Scientist: The target is the hydrogenase assembly protein HypC from candidate division MSBL1: MCLAIPGKIIEVEGNKAVADFKGLEKGVRIDPLGEGVEPGDYILSHAGFAIQSIPEEEAQKTLDKFDEILKEGPEVAVG

The starting design is an 86-residue minibinder: SSLREIKALAERVIREAPGISLRELKRAADDLYRAVHRWLRRNGGLKPAEQLRGLKDALDVGRRNFDRMMMVAAAKSMKRFAEKHQ

Backbone model:
């Protein structure tokens, strides 16, 4: 099962935001999160909506796991 | 008030979602959608209405697409809205 990449909020305008998902910037509707969404916040998106905010530490753990997975090519070339 | 109705209907969607079919969940979401629509017709000029209009959009996406996760997420947000503004 693939991990969900957290998005980092870059810019907020009304009920919409731009979020960065490991280098891919996408627009999301932030209505489900209510008031107080700010640049720097981390979110999970579904169907074009930010459906959950997550603590920075949790987001960073997920992003670190993604970085770790990308580094793990074939671990060993025998020889 | 109709916020009390919205809260109750949102709680029903949240409670029932794990155990019922998508068609049954959509019916519950439709009831919630209509209650939200009624509240907005009466209260659409109030500042909190902007948020609830956005939540109505989120619920509509869920109900139209039989999207259990989206219907539940929207309902949770609507419950919080109703609790905050009652």
């Amino acid at each position: 099962m693939c991990l969900a990449i957290p998005g980092k909020i870059i810019e907020v305008e009304g009920n919409k935001a731009v979020a960065d998902f490991k280098g891919l910037e996408k627009g999301v509707r932030i209505d489900p999160l209510g008031e107080g969404v700010e640049p720097g916040d981390y979110i999970l998106s579904h169907a074009g909506f930010a459906i959950q905010s997550i603590p920075e530490e949790e987001a960073q753990k997920t992003l670190d796991k993604f970085d770790e997975i990308l580094k793990e090519g074939p671990e060993v070339a025998v020889g | 008030s109709s916020l009390r109705e919205i809260k109750a209907l949102a709680e029903r969607v949240i409670r029932e979602a794990p155990g019922i079919s998508l068609r049954e969940l959509k019916r519950a979401a439709d009831d919630l959608y209509r209650a939200v629509h009624r509240w907005l017709r009466r209260n659409g000029g109030l500042k909190p209405a902007e948020q609830l209009r956005g939540l109505k959009d989120a619920l509509d996406v869920g109900r139209r697409n039989f999207d259990r996760m989206m219907m539940v997420a929207a309902a949770k947000s609507m419950k919080r809205f109703a609790e905050k503004h009652q």

Where do they meet?

Colleague: The binder's third and fourth helices and their connecting loop cover target strand residues R29, H46, F49 and I51, plus a neighboring stretch from D31 to E35. Every structure and outcome here is computed, and nothing is measured.

Scientist: Take the starting design as the reference. Its D57 forms a salt bridge with target R29. What does D57H do?

Colleague: Predicted affinity is much lower, and the binder has no reliable placement. Histidine is mostly neutral, so it probably cannot replace the charge pairing.

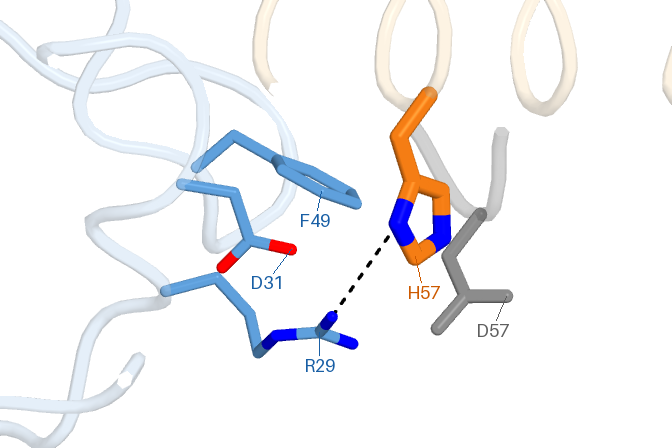
D57H near target R29, D31 and F49, with the old side chain gray, the new one orange and target residues blue. Only one of the repeated predictions is pictured each time, with dashes for its possible hydrogen bonds; the text counts only contacts that most of the models share.

Scientist: What about R80M in helix 4? The arginine hydrogen-bonds to the backbone of target P32.

Colleague: The prediction is essentially unchanged. Methionine finds no lasting partner, while other contacts shift, including a new salt bridge from binder K47 to target E35. The arginine's bond seems dispensable, but the reference stays.

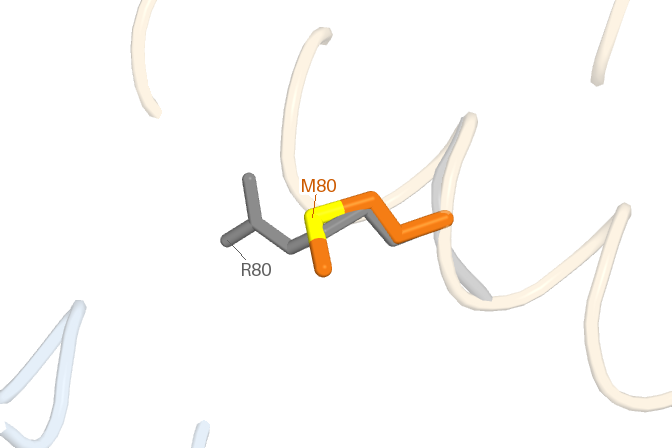
R80M, with the old binder overlaid on the new pose and no target residue near enough to draw.

Scientist: Binder A58, in helix 3, rests against target F49. How does A58N fare?

Colleague: It comes out far behind in the prediction, with no dependable pose. A polar amide beside that aromatic ring would probably lose water without finding hydrogen-bond partners.

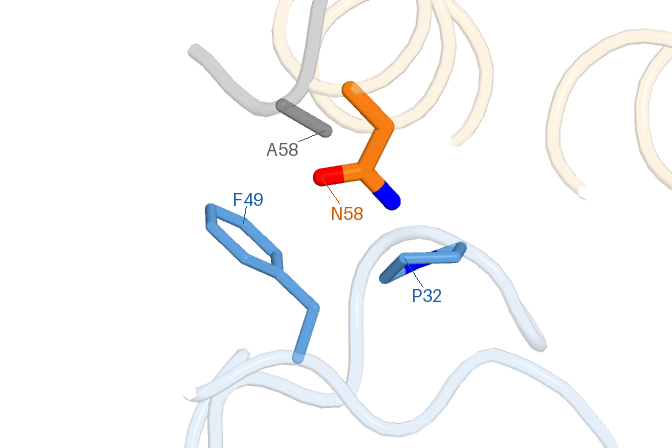
A58N beside target P32 and F49.

Scientist: And A58M, at the same contact with target F49?

Colleague: Predicted affinity is higher, making this the reference. Methionine reaches target P32 and I51 as well as F49, apparently filling nonpolar space that alanine leaves open. Binder Q51 also gains contacts with target P32 and G34, though a few others fade.

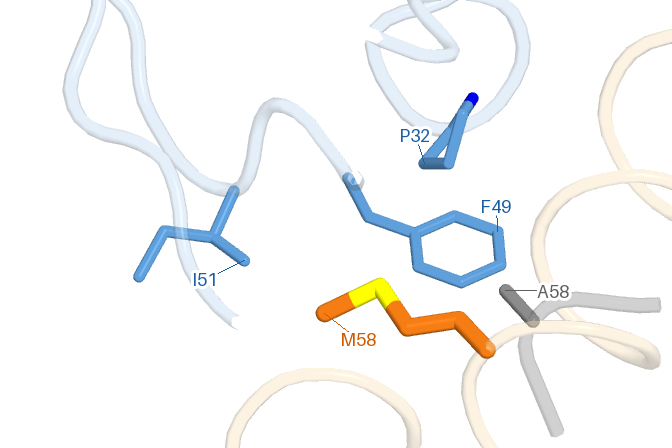
A58M with target P32, F49 and I51.

Scientist: Next is M58E+D67A. The methionine lies against target P32, F49 and I51, and D67, in the binder's loop, hydrogen-bonds to target H46.

Colleague: The predicted effect is strongly negative, and the pose becomes uncertain. Placing a charge on a nonpolar patch and removing a hydrogen bond could each hurt, and this variant cannot separate them.

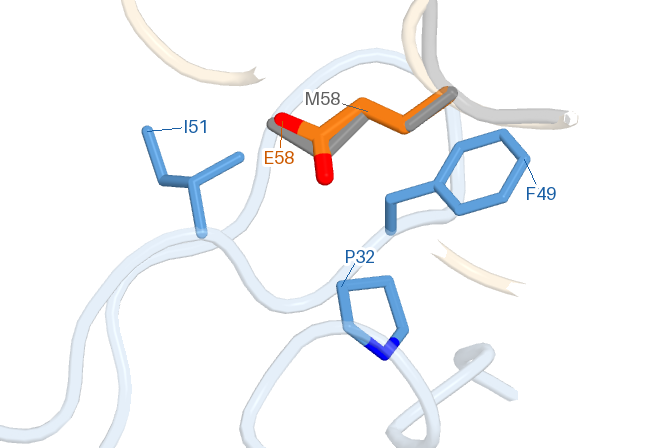
M58E overlaid on the earlier design's pose, with target P32, F49 and I51.

Scientist: What of E50G+D57S, both in helix 3? E50 only grazes target D31, while D57 pairs with target R29 and leans on F49.

Colleague: The pair falls far behind in the prediction, without a trustworthy pose. Serine gives up the salt bridge's charge, and glycine may loosen the helix, so either could contribute.

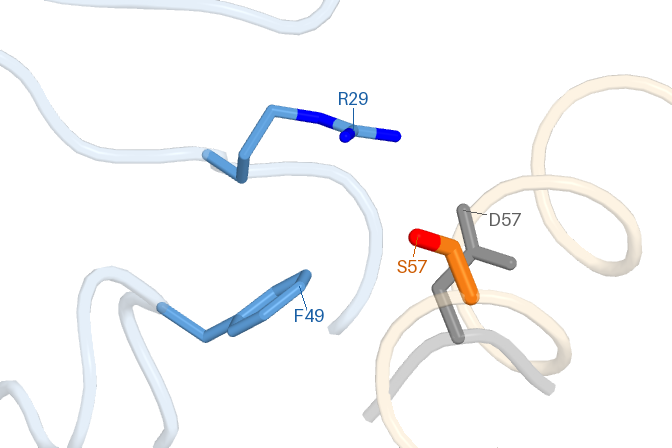
D57S beside target R29 and F49.

Scientist: Suppose E50Y alone replaces that glutamate at the edge of target D31.

Colleague: Predicted affinity is much higher, and the variant becomes the reference. Tyrosine hydrogen-bonds to the backbone of target G14 and lies against N15, D31, G34 and E35. The ring probably helps by covering more surface, and the swap also removes a negative charge near acidic target residues.

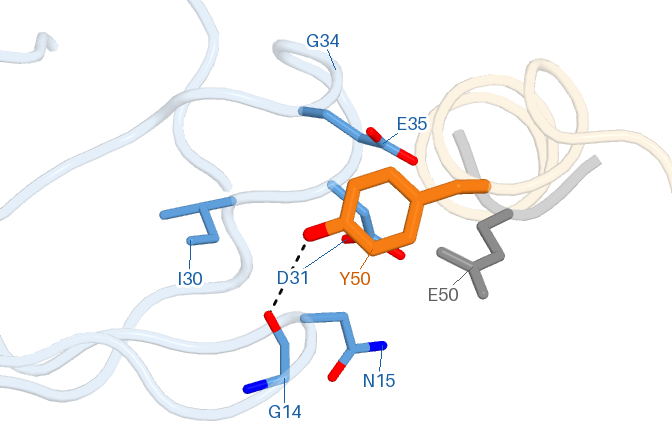
E50Y among target G14, N15, I30, D31, G34 and E35.

Scientist: Then G62A+A73I, in helices 3 and 4. Neither old residue keeps a consistent contact with the target.

Colleague: This comes out ahead in the prediction, so both swaps carry forward. I73 now meets target I51, while binder M58 loses touch with it. A62 stays off the target but may steady its helix. Neither swap can be credited separately.

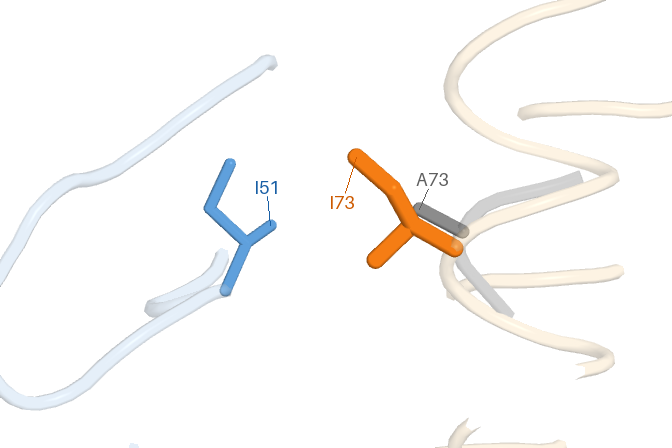
A73I next to target I51.

Scientist: How about D57Y, where the aspartate bridges to target R29 and touches F49?

Colleague: There is a large negative effect in the prediction, and no clear pose emerges. An aromatic ring can stack on arginine, but here that apparently cannot replace a compact acid.

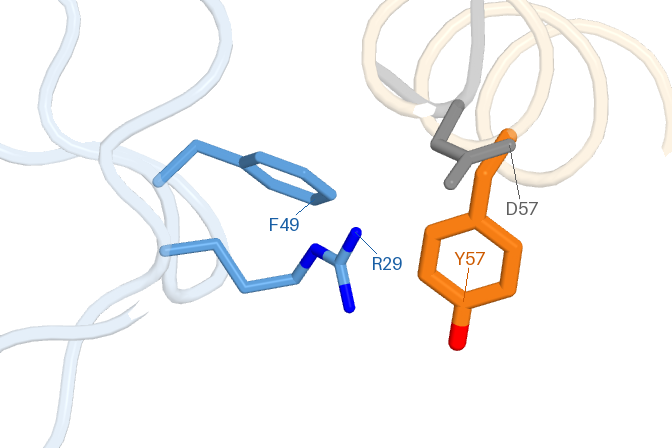
D57Y near target R29 and F49.

Scientist: Binder R53, in helix 3, only brushes target R29 and D31. What happens with R53N?

Colleague: Predicted affinity stays about level, so the reference holds. Asparagine touches the same residues just as lightly, suggesting that this position contributes little.

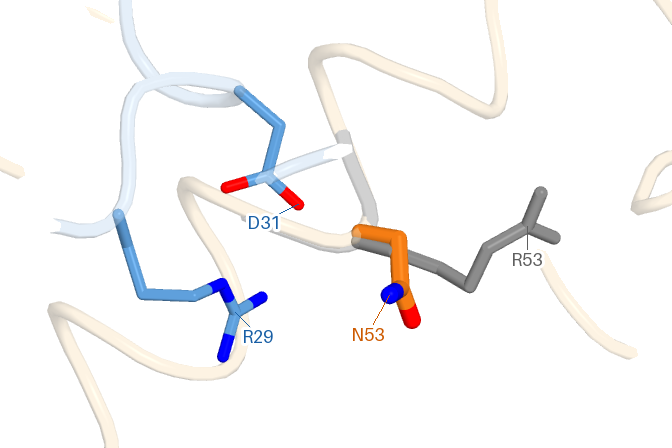
R53N with target R29 and D31.

Scientist: And D57W, replacing the acid that sits against target R29 and F49?

Colleague: The prediction puts it far behind, with the binder's position unresolved. Bulk may contribute, but histidine, tyrosine, tryptophan and the earlier serine all lack the negative charge, which is the likelier common cause.

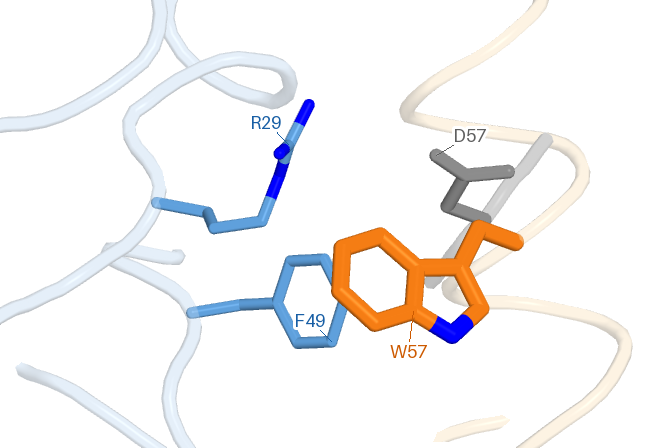
D57W beside target R29 and F49.

Scientist: L55, in the binder's helix 3, rests on target P32. What does L55Y give?

Colleague: Much lower predicted affinity. Tyrosine keeps that contact and even hydrogen-bonds to the proline's backbone, but binder Q51 loses target L33, and binder I73 loses target I51. The larger ring may nudge the helices out of place.

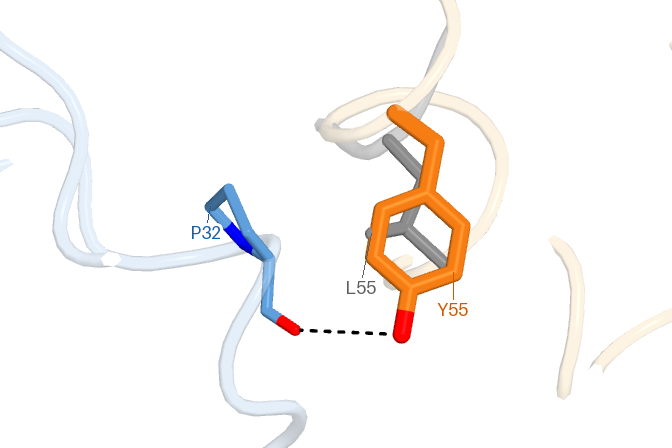
L55Y against target P32.

Scientist: Consider K47N+D67E. Binder K47, in helix 3, touches target E35, and D67 hydrogen-bonds to target H46.

Colleague: Together they have a strongly negative predicted effect, leaving no credible pose. Glutamate keeps the charge but may be too long for the histidine contact, while asparagine removes a positive charge near target E35. Their shares are unknown.

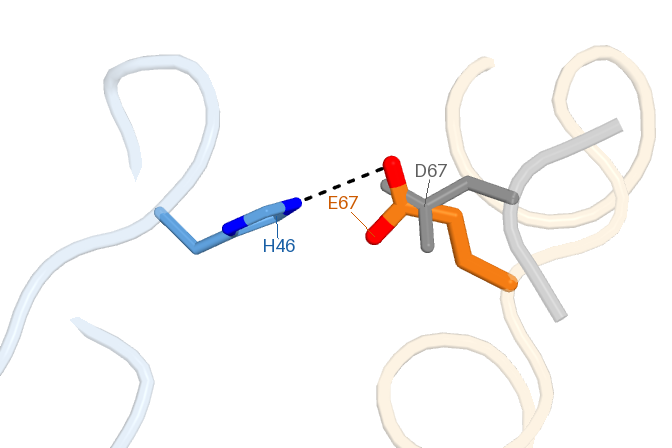
D67E near target H46.

Scientist: What if D67L alone replaces that hydrogen-bonding partner of target H46?

Colleague: Predicted affinity is far lower. Leucine makes no stable contact, binder M69 leaves target H46, and binder D57 ends up near the like-charged target D31. The aspartate's hydrogen bond probably anchors this loop, which fits both paired variants that alter it.

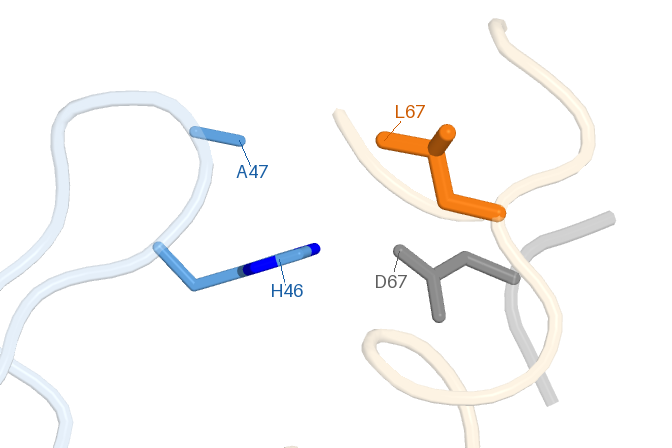
D67L with target H46 and A47.

Scientist: In helix 4, binder M70 lies against target H46, A47 and F49. How does M70F compare?

Colleague: Its predicted effect is positive, and it takes over as the reference. Phenylalanine touches the same residues, while binder M58 regains target I51 and binder M69 loses target H46. A rigid ring may fit this aromatic surface more snugly, though the contacts alone do not settle that.

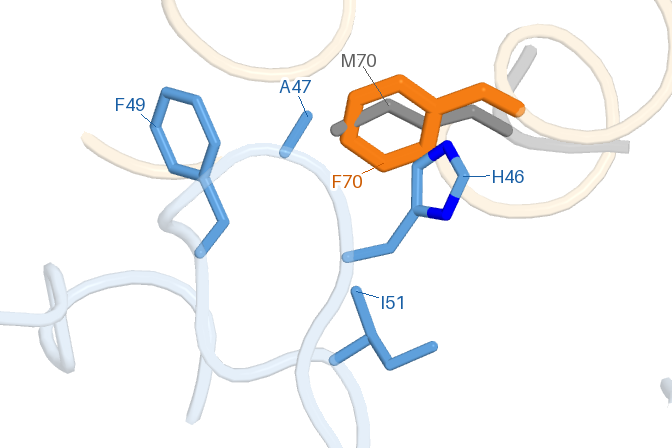
M70F among target H46, A47, F49 and I51.

Scientist: Binder G54, in helix 3, hydrogen-bonds through its backbone to target D31. What about G54K?

Colleague: It lands far behind in the prediction, and no convincing pose remains. Lysine could in principle pair with the aspartate, but the helix probably passes too close to leave room for it.

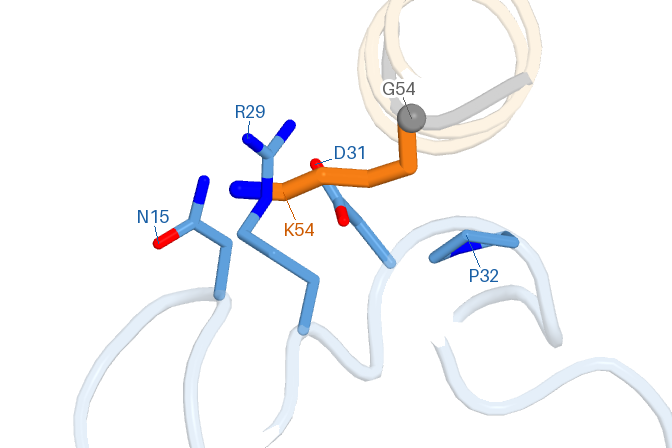
G54K overlaid on the earlier design's pose, with target N15, R29, D31 and P32.

Scientist: Now Y50A. The tyrosine bonds to the backbone of target G14 and covers N15, D31, G34 and E35.

Colleague: Predicted affinity is lower. Alanine only skims target D31, and binder G54 loses its hydrogen bond there. Since alanine is also uncharged, tyrosine's advantage likely goes beyond removing the original glutamate's charge.

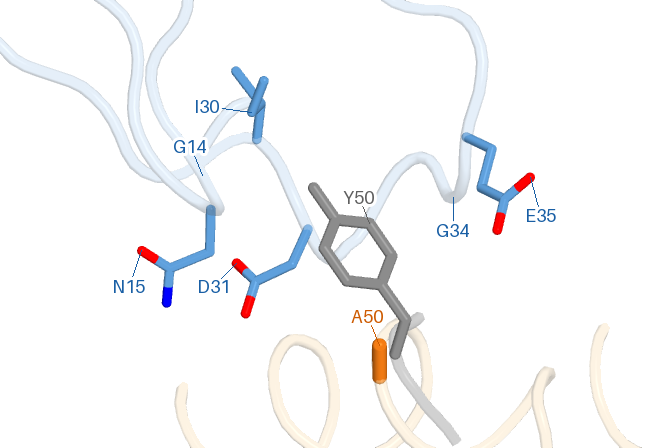
Y50A with target G14, N15, I30, D31, G34 and E35.

Scientist: What does G54P do, given the glycine's backbone bond to target D31?

Colleague: The predicted effect is large and negative. Proline touches target D31 and P32 but has no backbone NH to donate, and binder Y50 loses target G14, N15 and D31. Like lysine, it probably crowds a tight spot, and it may also bend the helix.

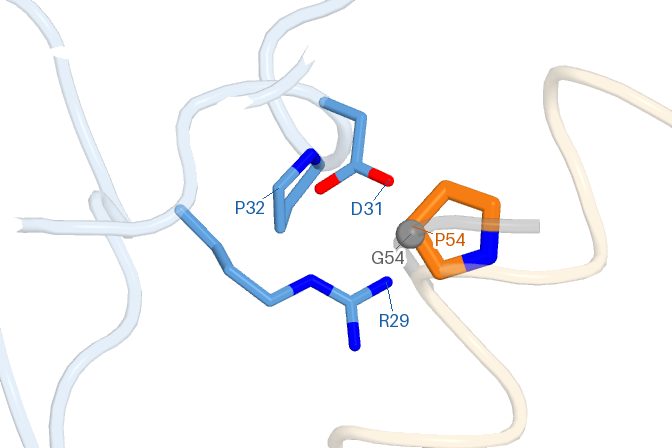
G54P near target R29, D31 and P32.

Scientist: And L55I, for the leucine lying on target P32?

Colleague: It comes out about even in the prediction, so leucine stays. Isoleucine keeps the proline contact, suggesting that a similarly sized aliphatic group suffices. Binder G54's hydrogen bond to target D31 disappears at no evident cost, so glycine's small size may matter more than that bond.

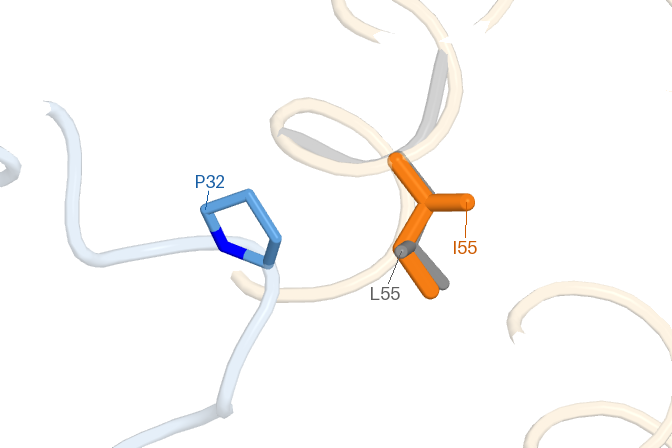
L55I against target P32.

Scientist: Which design is best overall?

Colleague: The one carrying E50Y+A58M+G62A+M70F+A73I, which has much higher predicted affinity than the start and a confidently modelled interface: SSLREIKALAERVIREAPGISLRELKRAADDLYRAVHRWLRRNGGLKPAYQLRGLKDMLDVARRNFDRMFMVIAAKSMKRFAEKHQ

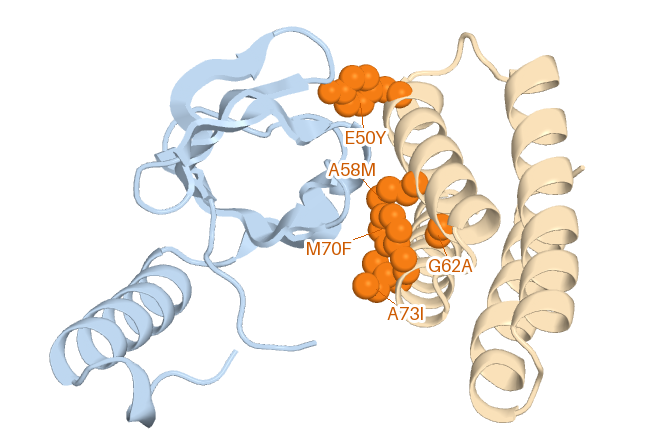
The final complex, with the target pale blue, the binder pale orange and side chains that differ from the start as orange spheres.

Scientist: So what does this target want from a binder?

Colleague: The predictions favor nonpolar cover over target P32, F49 and I51, with methionine at binder position 58, phenylalanine at 70 and leucine or isoleucine at 55. Binder V61 and I73 extend that cover, although I73 is supported only together with A62. Tyrosine is favored at binder 50, reaching the target's G14 loop, with Q51 beside it bonding to the backbone of target P32. Aspartates at binder 57 and 67 pair with target R29 and H46, and glycine at 54 lets the helix approach target D31.

The predictions argue against losing either aspartate, putting lysine or proline at binder 54, enlarging 55 to tyrosine, or placing a polar group at 58. Binder positions 53 and 80 look more tolerant, at least of the swaps tried.